A histidine on one of the target's helices, with glutamine, lysine and glutamate as neighbours, marks the site examined here. The target is a methylated-DNA--[protein]-cysteine S-methyltransferase from Oceanobacillus, a type of DNA repair enzyme, and the sequence may cover only one domain. The binder is a helical minibinder of 79 residues. All structures and outcomes below are model predictions, and none comes from an experiment.

Target sequence: MNNVLYYSKITFDNGSIWVLGTDKDIYYIGGYNSGFNDLSLWAKKKYPAYELIGDDQILETAVEEMKSYFDGKLTDFSFEVDYSYGTPFQQKVWHALQEVPYGETVTYTDIANQIGRPDAVRAVAGAIGANQLLIAIPCHRVIGKNGKLVGYRGGIEMKESLLKLES

Starting binder sequence: ESEEEKEERFAERLKRKLVRRFREYLRLYGGNNGAREALERFLRYLARLKRRYSRRHYKLRSFDELLRELVRELRREVR

The histidine is the target's H95. The binder's first helix runs from the target's E65 and S78, past E80, to H95 and K92, while its second helix faces the target's D76, E99 and E104. Each variant carries one edit to the binder and is compared with the baseline, the best design up to that point, beginning with the starting sequence.

Given Y25F, the model would expect essentially unaltered binding. The binder's Y25, in the first helix, rests against the target's H95, and phenylalanine does the same. Elsewhere, the binder's K17 stops packing against the target's F79. The edit removes only a hydroxyl, which appears to add little to the contact with the histidine. The baseline is kept.

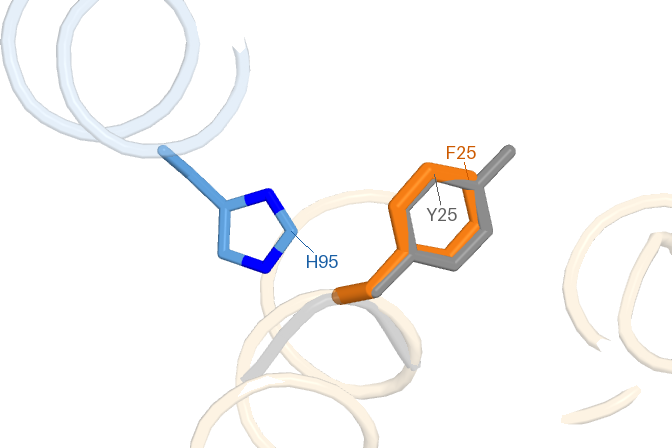
Y25F beside the target's H95, with the old side chain in gray, the new one in orange and target residues in blue. In every panel, a dashed line is a polar contact in that particular model; the text counts only contacts that most of the models share.

With L28R, the binder is expected to bind far less tightly. Its L28, in the first helix, lies against the target's Q91, K92 and H95, whereas the arginine variant cannot be placed on the target with confidence. Leucine can cover the nonpolar portions of these polar side chains, and a longer, positively charged residue is plausibly a poor fit so near a lysine. The edit is dropped.

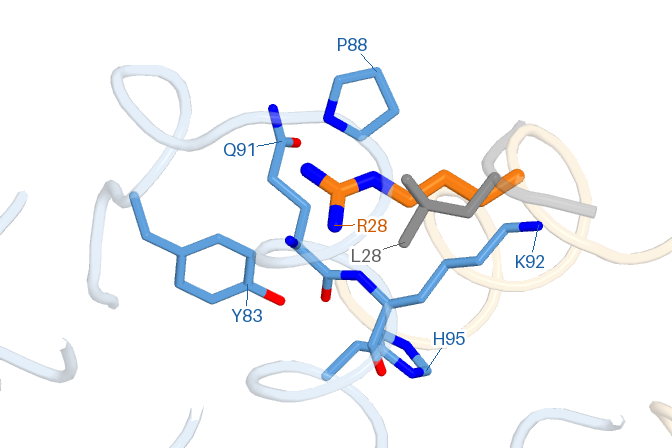
L28R laid onto the earlier design's pose, with the target's Y83, P88, Q91, K92 and H95.

Predicted binding strength for the R52E variant is about level with the baseline. The binder's R52, in the second helix, forms a salt bridge with the target's D76, while glutamate only grazes the target's T75 and Y102. Since even a reversed charge is tolerated, this salt bridge seems dispensable. Arginine stays.

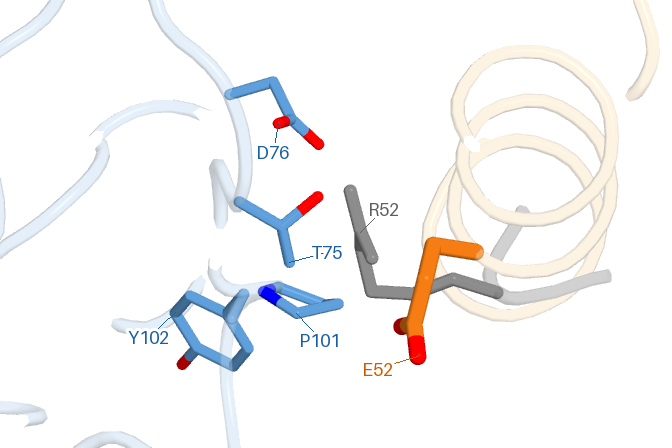
R52E with the target's T75, D76, P101 and Y102.

The F42L variant probably binds the target about as well as the baseline, by the model's estimate. The binder's F42, in the second helix, touches the target's H95, but leucine finds no lasting partner and the pose shifts. The binder's R21 gains hydrogen bonds to H95 and its R20 packs against the target's E80, while its F10 leaves the target's E65, L74 and S78. These gains and losses may offset each other. The edit is not adopted.

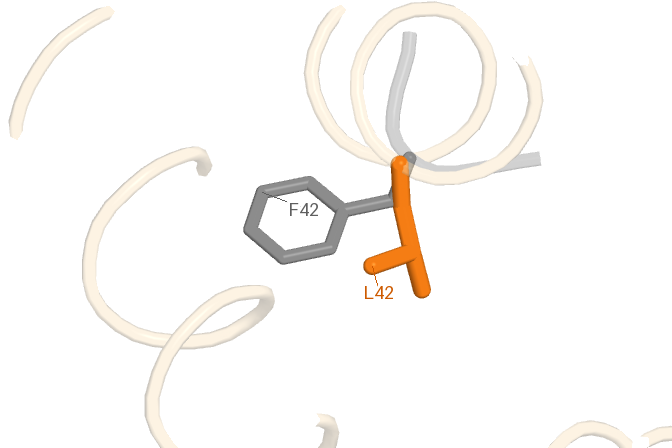
F42L with the old binder laid onto the new pose, where no target residue is close enough to be drawn.

For R52A, the prediction is reduced binding. Alanine gives up the salt bridge to the target's D76 and packs against its P101. The target's E99 also changes salt-bridge partner, from the binder's R41 to its R21, and the binder's K17 loses touch with the target's F79. The missing bridge to D76 is an insufficient explanation, because glutamate lacks it too. A long, polar side chain of either charge may suit this position better than a small one. The baseline stands.

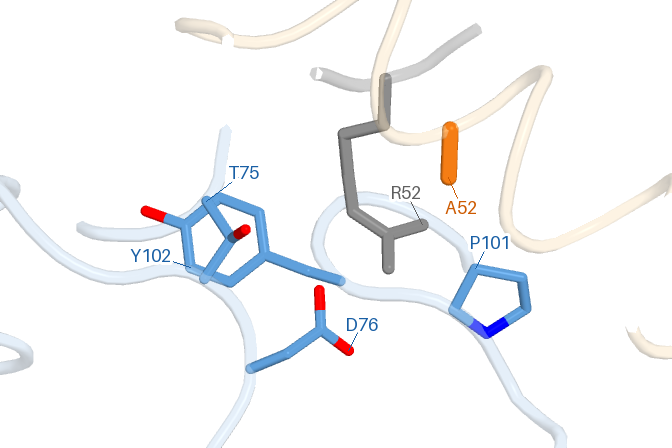
R52A with the target's T75, D76, P101 and Y102.

Given R41Y, the model would expect much the same binding. The binder's R41, in the second helix, lies against the target's E99 and pairs with its charge. Tyrosine instead settles on the target's I115 and G116. The pose shifts, the binder's F10 again leaves its patch, and its R21 takes over the salt bridge to E99, which may compensate for the missing arginine. The edit is not carried forward.

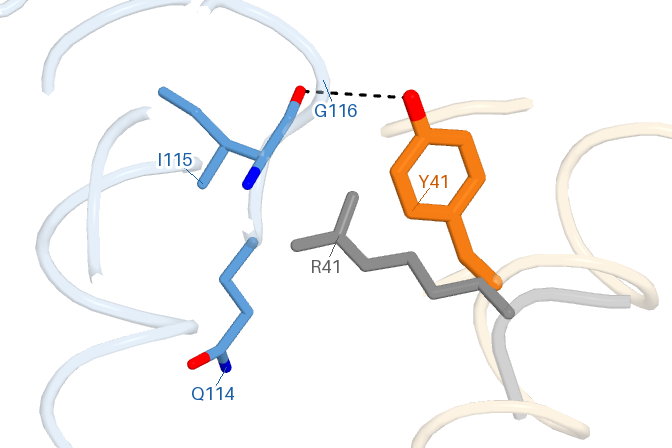
R41Y with the old binder laid onto the new pose, showing the target's Q114, I115 and G116.

With R21M, the binder is expected to bind more tightly. Its R21, in the first helix, packs against the target's Q98 and hydrogen-bonds to that residue's backbone, while its own backbone bonds to the target's H95. Methionine keeps the packing and the bond to H95 but cannot bond to Q98 in the same way. The binder's K17 also stops packing on the target's F79. No new contact accounts for the gain, though a flexible, uncharged side chain may fill this space at a lower cost in shed water. R21M becomes the baseline.

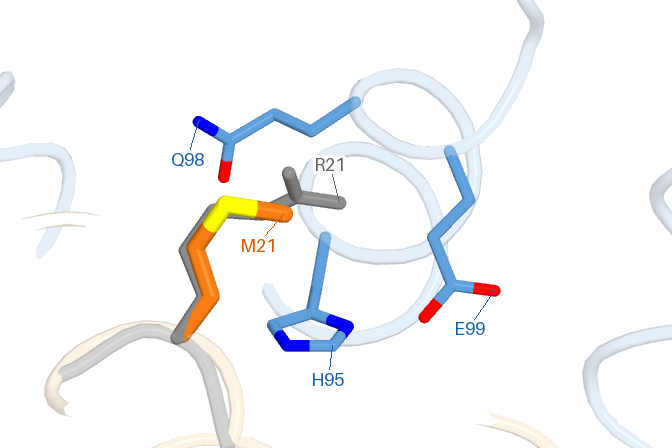
R21M with the target's H95, Q98 and E99.

Predicted binding strength for the F10V variant is far below the baseline. The binder's F10, early in the first helix, spans the target's E65, L74 and S78, and valine holds none of them. The pose shifts, the binder's R13 and K17 lose their packing on S78, and new contacts form around the target's H95 and E99. Valine is shorter and less suited to a helix, so it may unsettle this whole end of the interface. The loss of the ring's own contacts is unlikely to be the full reason, since F42L and R41Y lose them without penalty. Phenylalanine stays.

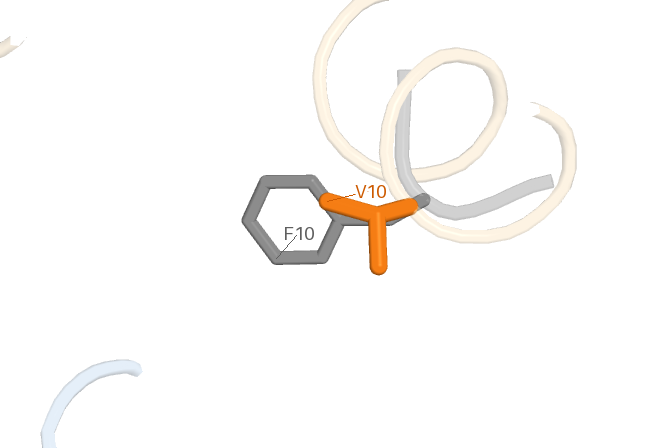
F10V with the old binder laid onto the new pose, where no target residue is close enough to be drawn.

The K17N variant probably binds the target much worse, according to the model. From the first helix, the binder's K17 reaches along the target's S78 and E80 and hydrogen-bonds to the backbone of its F77. With asparagine the binder adopts a different pose, in which this position touches the target's T75. Lysine's length and terminal amine seem to hold the helix in register here, a role that a short amide would struggle to fill. The edit is discarded.

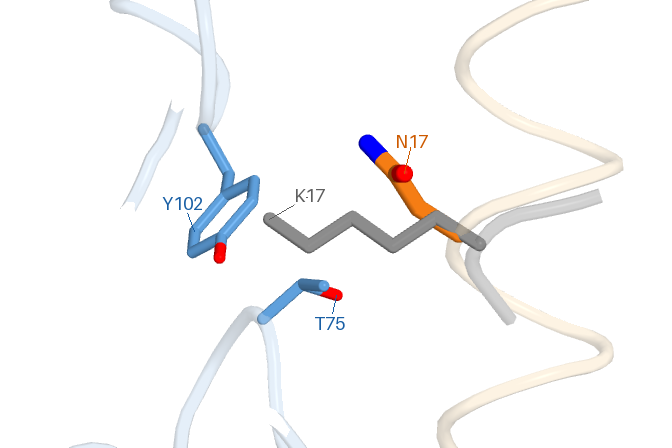
K17N with the old binder laid onto the new pose, showing the target's T75 and Y102.

For E24F, the prediction is sharply reduced binding. The binder's E24, in the first helix, hydrogen-bonds to the target's Y83 in the starting design but merely brushes its H95 in the baseline. Phenylalanine leaves the model without a reliable pose. So slight a contact does not explain so large a loss; a bulky ring may crowd the target, or the acidic group may matter among the binder's many basic residues. Glutamate is retained.

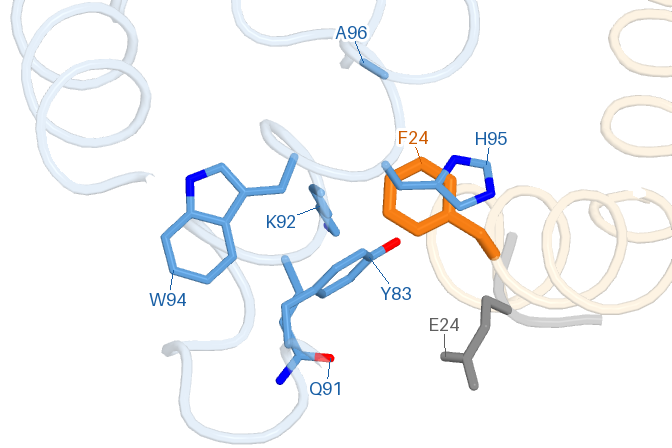
E24F laid onto the earlier design's pose, with the target's Y83, Q91, K92, W94, H95 and A96.

Given Y29D, the model would expect little change in binding. The binder's Y29, at the far end of the first helix, leans on the target's K92 and I115. Aspartate makes no persistent contact, even with the lysine. The tyrosine's packing therefore seems peripheral, unlike that of the leucine just before it. The baseline is unchanged.

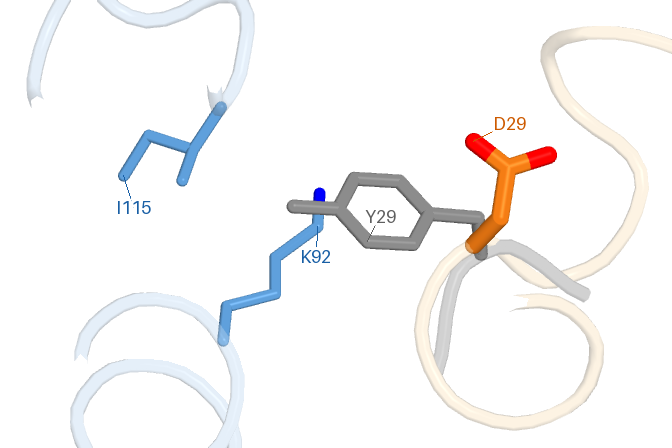
Y29D with the target's K92 and I115.

With Y25K, the binder is expected to bind more tightly. Lysine packs against the target's H95 as tyrosine does, and adds a salt bridge to the target's E99. The binder's R41 gives up its own bridge to E99, and its R13 no longer packs on the target's S78. The gain plausibly comes from one side chain serving both neighbours, with its hydrocarbon stem on the histidine and its amine at the glutamate. The edit is kept, making R21M+Y25K the baseline.

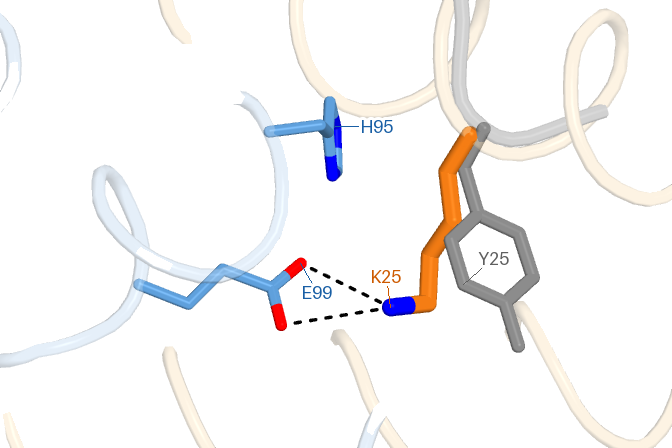
Y25K with the target's H95 and E99.

Predicted binding strength for the Y58R variant is roughly that of the baseline. Position 58 lies in a binder loop, and neither tyrosine nor arginine stays in touch with the target. Elsewhere, the binder's R41 loses a hydrogen bond to the backbone of the target's Q114, at no evident cost. An added charge seems to offer little without a partner, and the edit is set aside.

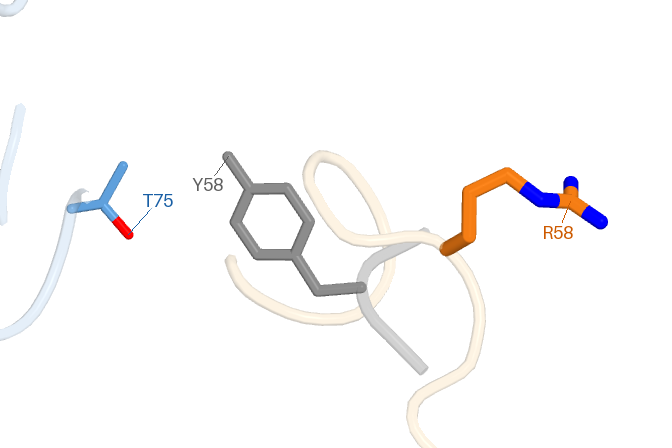
Y58R with the target's T75.

The L28N variant probably binds the target worse, in the model's assessment. Where leucine covers the target's Q91, K92 and H95, asparagine scarcely reaches K92. The binder's R27 loses its hydrogen bond to the target's Q91, and its R20 loses links to the target's D25 and V81. New contacts from the binder's K17, E24 and K25 evidently fall short of compensating. Together with L28R, this suggests that the position needs a nonpolar side chain of about leucine's size. Leucine stays.

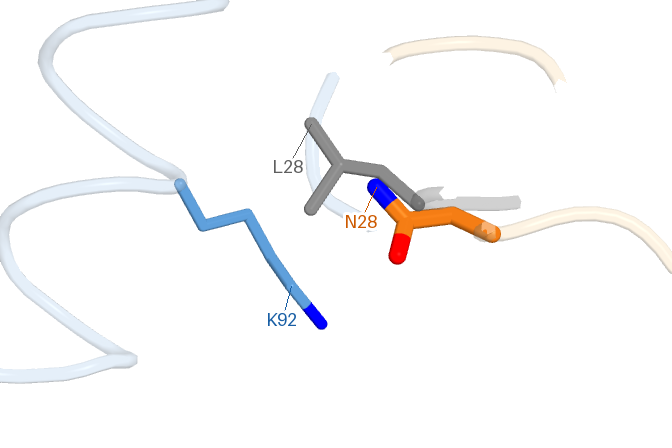
L28N with the old binder laid onto the new pose, showing the target's K92.

For K25F, the prediction is weaker binding. Phenylalanine preserves the packing on the target's H95 but cannot pair with its E99. The binder's R41 resumes that salt bridge, while its R48 loses one to the target's E104. The result agrees with Y25F and Y25K: the two aromatic residues behave alike, and lysine does better, probably because it also engages E99. The baseline is retained.

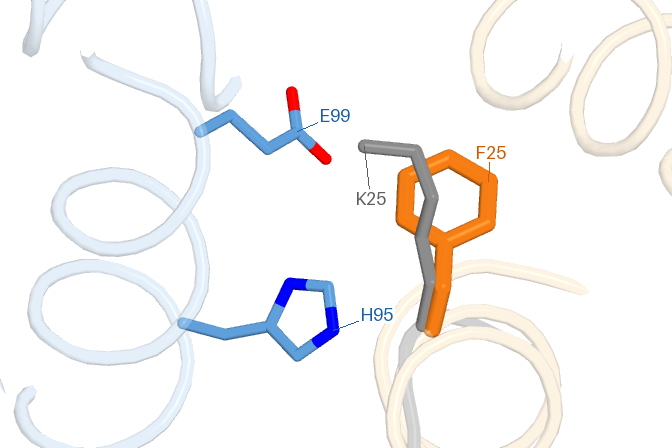
K25F with the target's H95 and E99.

The best design overall is R21M+Y25K, which has a confidently modelled interface and is predicted to bind better than the starting design.

Final binder sequence: ESEEEKEERFAERLKRKLVRMFREKLRLYGGNNGAREALERFLRYLARLKRRYSRRHYKLRSFDELLRELVRELRREVR

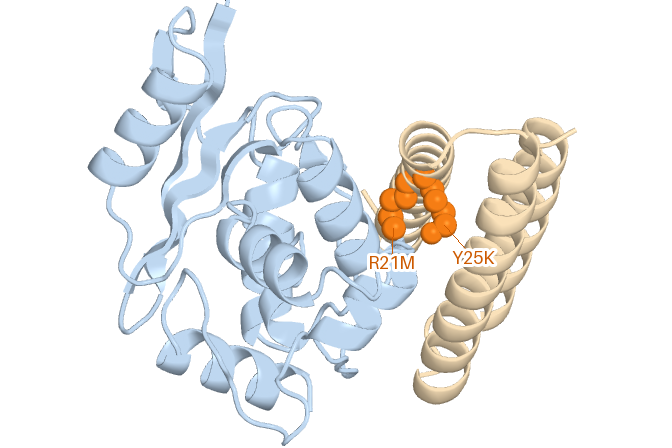
The final complex, with the target in pale blue, the binder in pale orange and the side chains that differ from the start as orange spheres.

The predictions favor a binder whose first helix grips both the target's S78 region and the helix bearing H95. At the S78 end, they favor a large hydrophobic residue such as phenylalanine at binder position 10 and a long lysine at 17 that reaches the target's backbone. The binder's R13 and R20 pair with the target's E65 and with its D25 and E80, respectively, although neither arginine is tested by an edit. At the H95 end, the preferred binder residues are methionine at 21 against the target's Q98, lysine at 25 spanning its H95 and E99, and leucine at 28 over its Q91, K92 and H95.

Binder positions 29, 41, 42 and 58 each tolerate the one replacement tried, and position 52 accepts either charge but fares worse as alanine. The predictions argue most strongly against short side chains at 10 and 17, a bulky aromatic in place of glutamate at 24, and arginine at 28, where a small polar residue also does worse than leucine.